# Side-chain chemistry at the interface between a nanobody and a HicB antitoxin

An acidic protein surface with exposed aromatic rings poses two problems for a binder: the rings must be covered closely enough to exclude water, while nearby carboxylates must remain solvated or find polar partners. The site considered here, on a HicB family antitoxin from a type II toxin-antitoxin system of Hyphomicrobiales, was of this kind. All structures and binding effects were computed with a model, and none was measured.

Target sequence: MRHFLAILEDAGPNHAVGVWFPDVPGCFSAGDTFDEALVNAREALASHLALLRSEGAALPSPRTIEELKRDSEVAGELKDYIVAAVDYDEAAISEAAE

Starting nanobody (VHH): DVQLVESGGGLVQPGGSLRLSCAASGDIFSDAPMGWYRQAPGKQRELVATITWRGRKYYADSVKGRFTISRDNAKNTVYLQMNSLRPEDTAVYYCNAINFDSSGIGEEYWGQGTLVTVSS

Co-folded model of the target and the binder:
Amino acid sequence: MRHFLAILEDAGPNHAVGVWFPDVPGCFSAGDTFDEALVNAREALASHLALLRSEGAALPSPRTIEELKRDSEVAGELKDYIVAAVDYDEAAISEAAE
Amino acid sequence: DVQLVESGGGLVQPGGSLRLSCAASGDIFSDAPMGWYRQAPGKQRELVATITWRGRKYYADSVKGRFTISRDNAKNTVYLQMNSLRPEDTAVYYCNAINFDSSGIGEEYWGQGTLVTVSS
């Protein structure tokens, strides 16, 4: 089991929690709570990677937290927002691509 | 139901500029993540730029510093300002939006595309 790091942005009491992945651009998730957004992020990531695989696109490579901290475009968000590891099943994604 | 309509494509010389627009209609969240993709003949579709609900922007390395994505929520419109255009930017440009339902499942919507040709 491997993972991509995700940024969870709390928009306040009347807004959804939004999720984006520094290493999986174009993949987004949301939820009414942090727990819901994280559960939804797992499904969103799996679906996005399966789609990339089915289209013959190269899959993105996950970076570690230490590598992301060295990326000036991401380091600020790592400091300001909740970071979570979102697991994906590399074997299941490979099987989905016929 | 959501519809996306792109406009602003055309023929331009290298070094020129174009501004693409993507107007969204229907029941879309005013802060839905939106983006631009492009597909050149014989190539795979590639992500160009995205903008999130809070205005966080992403750009492909090939367009950084030349392209700018922006959003006008009052008009439900996203823009792609393309400067310093090169022949390799020639492609059909597609707008994309992800509208989340109450279960948190994102539904993807795509426009019909607008052609950009960069040629002398």
């Amino acid at each position: 089991m491997r993972h991509f790091l995700a940024i969870l942005e709390d928009a306040g009491p009347n807004h959804a929690v939004g999720v984006w992945f520094p290493d999986v651009p174009g993949c987004f998730s949301a939820g009414d709570t942090f727990d819901e957004a994280l559960v939804n992020a797992r499904e969103a990531l799996a679906s996005h990677l399966a789609l990339l695989r089915s289209e013959g696109a190269a899959l993105p490579s996950p970076r570690t937290i230490e590598e992301l901290k060295r990326d000036s475009e991401v380091a600020g968000e790592l400091k300001d927002y909740i970071v979570a590891a979102v697991d994906y099943d590399e074997a299941a994604i490979s099987e989905a691509a016929e | 139901d959501v519809q996306l309509v792109e406009s602003g494509g055309g023929l331009v010389q290298p070094g020129g500029s174009l501004r693409l627009s993507c107007a969204a209609s229907g029941d879309i969240f005013s802060d839905a993540p939106m983006g631009w993709y492009r597909q050149a003949p014989g190539k795979q579709r590639e992500l160009v730029a995205t903008i999130t609900w809070r205005g966080r922007k992403y750009y492909a390395d090939s367009v950084k510093g030349r392209f700018t994505i922006s959003r006008d929520n009052a008009k439900n419109t996203v823009y792609l300002q393309m400067n310093s255009l090169r022949p390799e930017d020639t492609a059909v440009y597609y707008c994309n939006a992800i509208n989340f339902d109450s279960s948190g499942i994102g539904e993807e919507y795509w426009g019909q595309g607008t052609l950009v040709t960069v040629s002398s």

Residues were numbered sequentially along each chain, without an antibody numbering scheme. Each step edited the binder and was compared with the template, the best design up to that point.

## The CDR2 loop and the Phe28 patch

The first step combined Arg54→Tyr in CDR2 with Ser102→Val in CDR3. Arg54 had packed against the target's Glu9 and Ala11, forming a salt bridge to Glu9 and a hydrogen bond to the Asp10 backbone, whereas Ser102 only grazed target Glu36. Predicted binding was weaker. Tyr54 retained only the packing on Glu9, and Val102 found no steady partner. Losing a cation beside acidic residues was the likelier cause, although the edits were not separated.

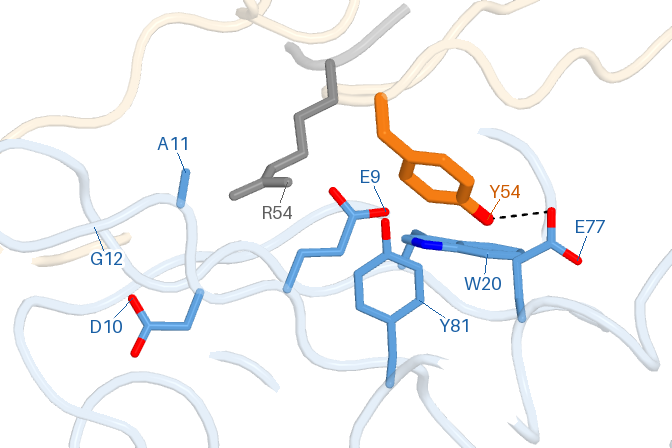
Arg54→Tyr near target Glu9, Asp10 and Ala11, with the old side chain in gray, the new one in orange and target residues in blue. Here and below, any dashes link polar atoms that lie close in one sampled model; the discussion ignores those that don't recur across predictions.

Trp53→Gln and Phe100→Ile came next. In CDR2, Trp53 had rested on target Gly18, Val19 and Phe28; in CDR3, Phe100 had covered target Phe28, Ser29 and Ala30. The variant underperformed greatly in silico, and the model could not place it with confidence. Removing both rings probably left too little flat surface to cover these strands and Phe28.

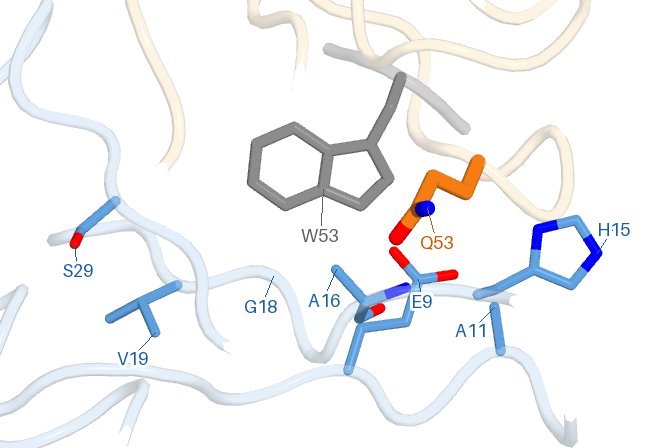
Trp53→Gln near target Gly18, Val19 and Ser29.

The third step introduced Pro33→Leu in CDR1 and Thr50→Val in CDR2, replacing residues that both lay against target Phe28. The pair was predicted to be strongly deleterious, with no reliable binding mode. Valine is close to threonine in shape, so suspicion fell more on leucine, which is bulkier than proline and lacks its backbone constraint.

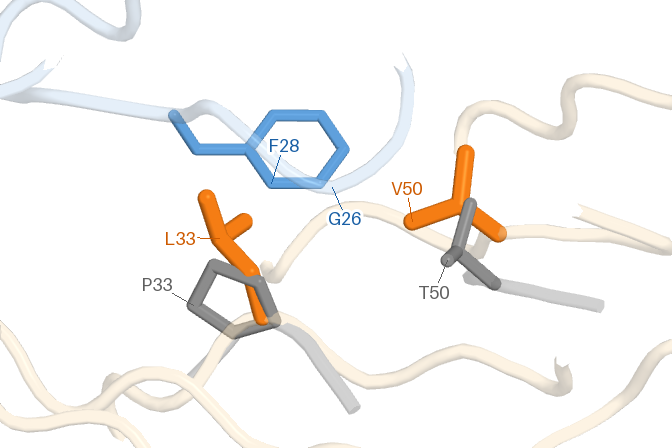
Thr50→Val and Pro33→Leu beside target Gly26 and Phe28.

## CDR3 and its neighbours

Ile105→His altered a CDR3 residue that had no persistent contact with the target. The edit was predicted to be neutral and was not retained. His105 was equally unengaged, consistent with a peripheral position, although the binder's Arg54 lost its hydrogen bond to the target's Asp10 backbone.

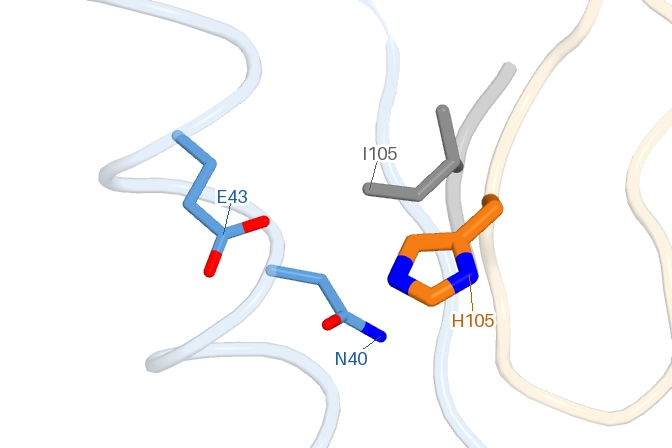
Ile105→His near target Asn40 and Glu43.

Pro33→Arg and Phe100→Lys then placed cations at two positions that had packed on target Phe28. Predicted binding was much weaker, and no convincing complex emerged. Despite the target's overall acidity, this patch was largely nonpolar, and burying charges there would presumably have carried a heavy desolvation cost.

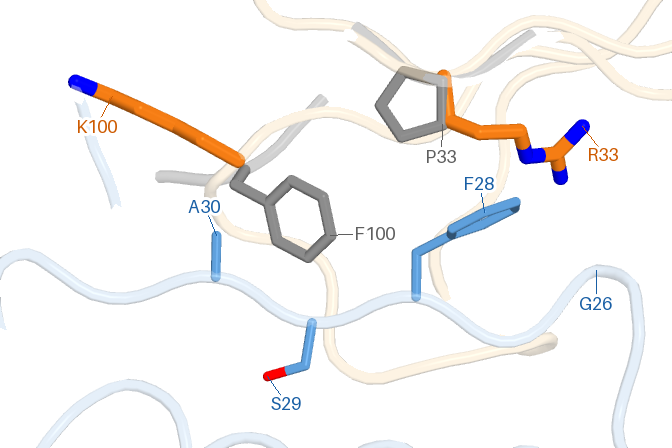
Phe100→Lys and Pro33→Arg near target Phe28, Ser29 and Ala30, with the variant laid onto the earlier design's pose.

In the sixth step, Pro33→Ser replaced the proline on target Phe28, and Arg54→Thr replaced the arginine paired with target Glu9. This variant fell far below the template in silico and had no dependable pose. Small polar residues probably supplied neither the proline's rigid packing surface nor the arginine's reach and charge, but their separate effects were unknown.

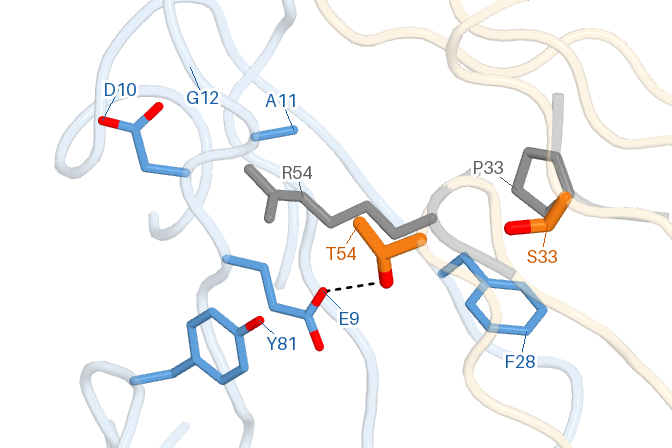
Arg54→Thr and Pro33→Ser with target Glu9, Asp10, Ala11 and Phe28.

Phe100→Asn was next paired with Gly104→Asp. Phe100 had spanned target Phe28 through Ala30, while Gly104 lay in marginal contact with target Ala30 and Asn40. The combination was predicted to be deleterious. Asn100 reached only Ala30, Asp104 made no lasting contact, and the binder's Ile105 settled against Asn40. That new packing apparently did not compensate for the reduced coverage of Phe28 and Ser29.

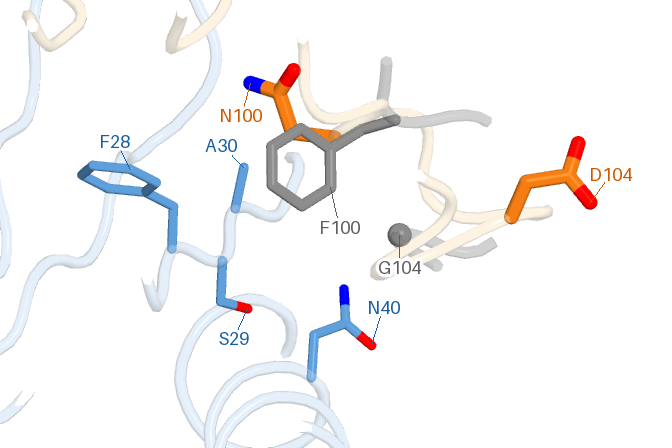
Phe100→Asn and Gly104→Asp near target Phe28, Ser29, Ala30 and Asn40.

## From Pro25 and Trp20 to the central strands

The eighth step made Tyr58→Arg in CDR2 and Ile98→Leu in CDR3, where the original residues had packed on target Pro25 and Phe28, respectively. Predicted binding was far weaker, and the docking geometry became uncertain. Aromatic faces pack well against proline rings, so arginine may have been a poor substitute, though leucine's different branching could also have disturbed the fit at Phe28.

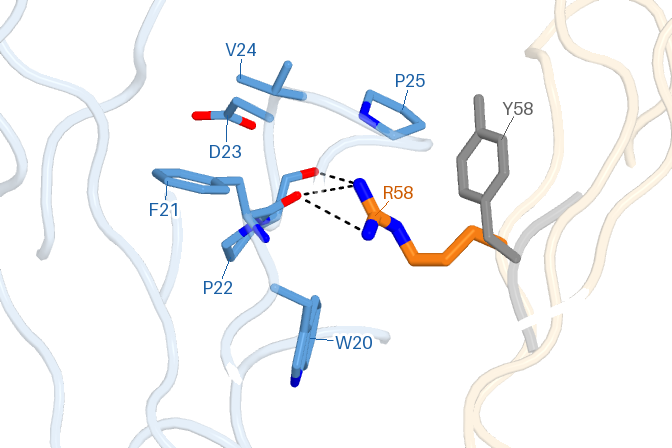
Tyr58→Arg beside the target segment from Trp20 to Pro25.

Trp53→Phe and Arg56→Tyr followed, both in CDR2. Trp53 had contacted target Gly18, Val19 and Phe28. Arg56 had lain on target Trp20, with a hydrogen bond to the Glu73 backbone and a salt bridge to Glu77. The variant outperformed the template in silico and replaced it.

Phe53 kept Gly18 and Phe28 but released Val19, and the binder's Thr50 lost its packing on Phe28. Tyr56 packed on Trp20 and Glu77 and preserved the backbone hydrogen bond. The salt bridge was therefore dispensable in this combination, perhaps because tyrosine offered both a ring and a donor without a charge to desolvate. Neither edit could be credited alone.

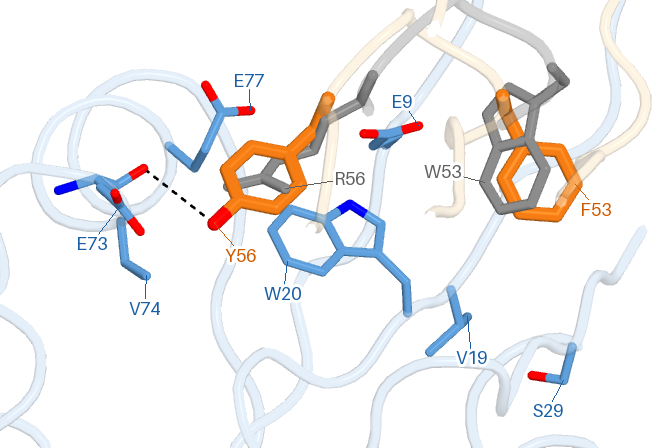
Trp53→Phe and Arg56→Tyr among target Val19, Trp20, Glu73 and Glu77.

On the new template, Phe100→Asn was examined alone, again removing the ring from target Phe28, Ser29 and Ala30. Predicted binding was weaker. Asn100 touched only Ala30, even as the binder's Gly104 gained a backbone-to-backbone hydrogen bond with that residue. This isolated a cost at position 100, most plausibly the loss of broad nonpolar packing.

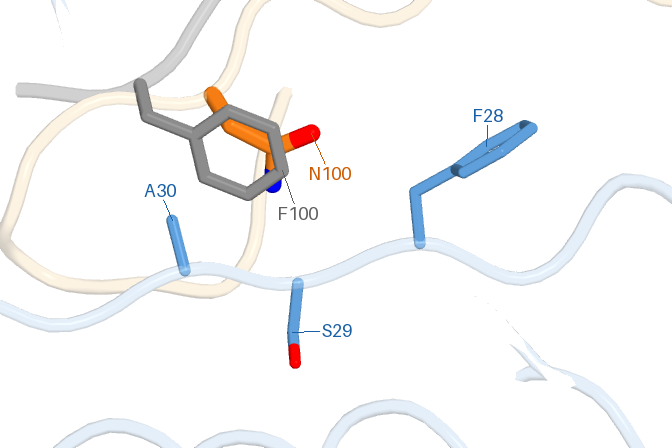
Phe100→Asn over target Phe28, Ser29 and Ala30.

The eleventh step combined Tyr56→Glu with Ser102→Arg. Tyr56 had engaged target Trp20, Glu77 and the Glu73 backbone, while Ser102 now brushed target Asp32. The pair underperformed in silico. Glu56 packed on Trp20, Glu77 and Tyr81, but it lost the hydrogen bond and brought its negative charge close to Glu77. Since Arg102 remained only loosely associated with Asp32, position 56 offered the more likely explanation.

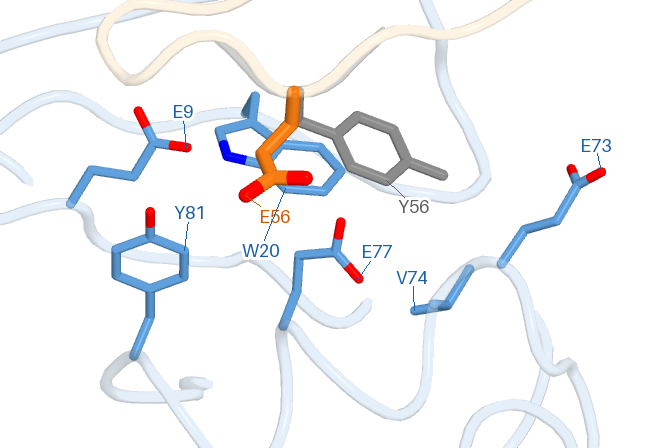
Tyr56→Glu near target Trp20, Glu73, Glu77 and Tyr81.

Tyr58→Trp was then introduced with Ser103→Gly. Tyr58 had rested on target Pro25, and Ser103, in CDR3, had made glancing contact with target Glu36 and Asn40. Predicted binding was stronger, and both edits entered the template. The partners of both positions were unchanged, so the contacts did not explain the gain. A broader ring over Pro25 or greater freedom in the CDR3 backbone might have contributed.

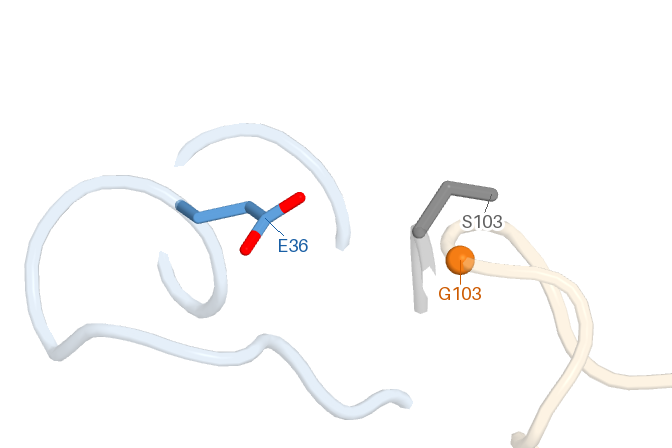
Ser103→Gly near target Glu36.

## The surroundings of Phe28

Thr50→Asp changed a residue that by then only skimmed target Gly26 and Phe28. Its predicted effect was neutral, and the template kept threonine. Asp50 formed a hydrogen bond to the Gly26 backbone, a gain that may have been offset by the cost of partly burying a carboxylate.

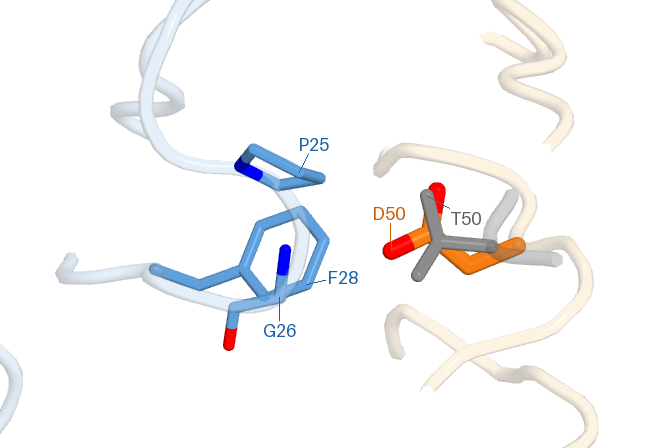
Thr50→Asp near target Pro25, Gly26 and Phe28.

The fourteenth step, Thr52→Glu in CDR2, replaced a residue that was hydrogen-bonded to target Glu9 and packed on Trp20 and Phe28. It was predicted to be beneficial and was carried forward. Glu52 maintained the packing but gave up the hydrogen bond and placed a like charge near Glu9, while the binder's Arg54 lost a backbone hydrogen bond to that same residue. These changes did not account for the improvement, which could not be taken as evidence of a preference for negative charge.

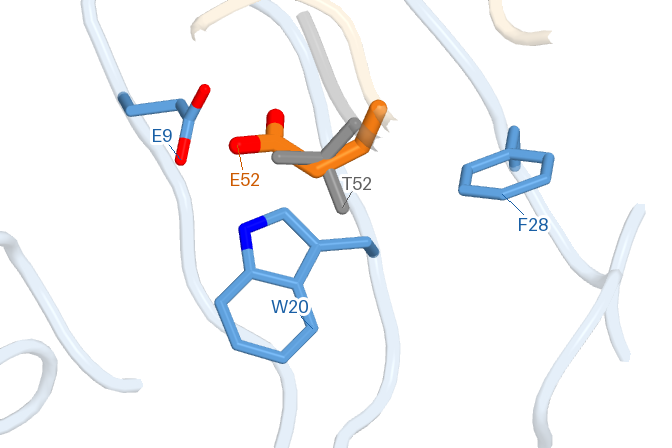
Thr52→Glu among target Glu9, Trp20 and Phe28.

Glu52→Arg was next combined with Gly104→Ile. Glu52 had sat on target Trp20 and Phe28, close to Glu9, and Gly104 had lightly contacted target Ala30, Gly31 and Asn40. The variant underperformed by a wide margin in silico. Arg52 still packed on both rings but formed no salt bridge with Glu9, Ile104 only grazed Asn40, and the binder's Phe53 lost contact with Phe28. Added bulk at either position could have shifted the loops.

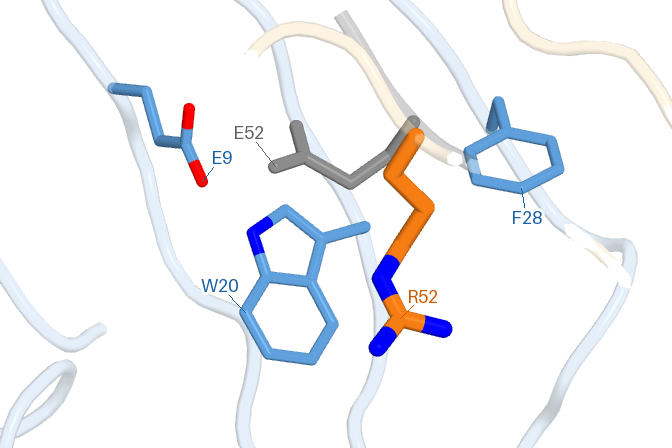
Glu52→Arg beside target Glu9, Trp20 and Phe28.

Pro33→Tyr, made alone, exchanged the proline on target Phe28 for an aromatic residue. Predicted binding was much weaker. Tyr33 packed on Trp20 and Phe28 and hydrogen-bonded to the Val19 backbone, but the binder's Phe53 left Phe28, and its Tyr56 and Lys64 lost their hydrogen bond and salt bridge, respectively, to target Glu73. The large ring seemed to displace its neighbours. Together with the variants carrying leucine, arginine or serine, this suggested that the position depended on proline's compact, constrained shape.

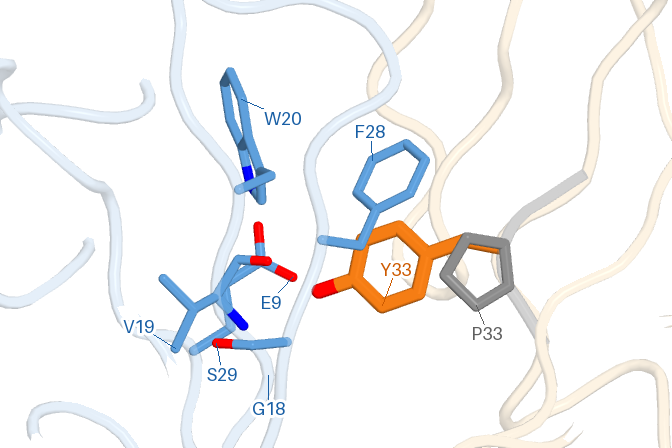
Pro33→Tyr near target Val19, Trp20 and Phe28.

Gly104→Tyr added a side chain where the glycine had passed lightly over target Ala30, Gly31 and Asn40. The edit was predicted to be strongly deleterious. Tyr104 packed on target Ala16, Ala30, Gly31 and Asp32 and hydrogen-bonded to Asp32, while the binder's Asp31 lost its hydrogen bond to target His15. Variants with aspartate or isoleucine here had also underperformed, albeit alongside other edits, so the loop may have needed glycine's small size or backbone flexibility.

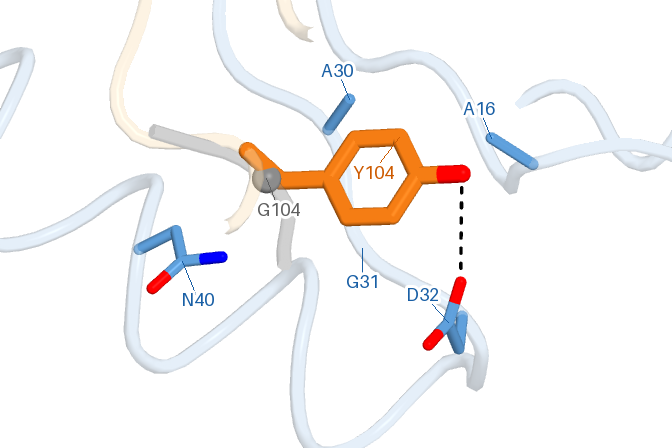
Gly104→Tyr near target Ala16, Ala30, Gly31, Asp32 and Asn40.

## The interface as a whole

The best design carried Thr52→Glu, Trp53→Phe, Arg56→Tyr, Tyr58→Trp and Ser103→Gly. It far outperformed the starting nanobody in silico, and its interface was modelled with confidence.

Final sequence: DVQLVESGGGLVQPGGSLRLSCAASGDIFSDAPMGWYRQAPGKQRELVATIEFRGYKWYADSVKGRFTISRDNAKNTVYLQMNSLRPEDTAVYYCNAINFDSGGIGEEYWGQGTLVTVSS

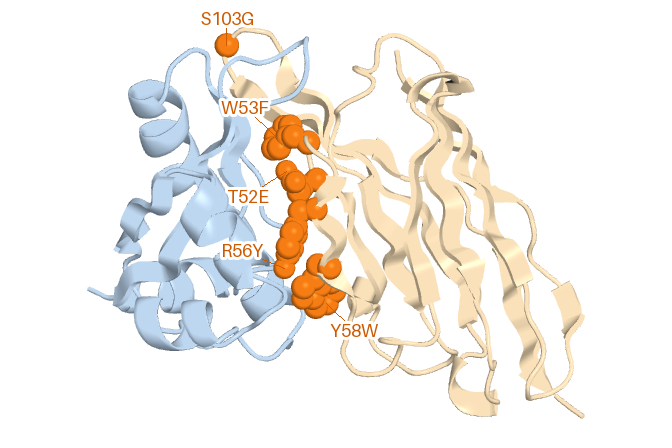
The final complex, with the target in pale blue, the binder in pale orange and side chains that differ from the start as orange spheres.

The predictions favored close packing around target Phe28, supplied by the binder's Pro33, Thr50, Glu52, Phe53, Ile98 and Phe100. Single edits supported proline at 33, an aromatic ring at 100 and glutamate over threonine at 52, while position 50 tolerated aspartate. Paired edits pointed, less directly, to phenylalanine at 53, tyrosine at 56 against target Trp20 and the Glu73 backbone, and tryptophan at 58 against target Pro25.

At the rim, the favored design used binder Arg54, Lys64 and Arg45 for salt bridges to target Asp10, Glu73 and Glu55, respectively, with binder Phe29 and Asp31 engaging target His15. It also had glycines at 103 and 104 in CDR3. The predictions argued against bulk at 33 or 104, small polar or cationic replacements for Phe100 and, more tentatively, an acid at 56 or loss of the cation at 54. Additional contacts were no advantage when they came at the expense of those already holding the interface together.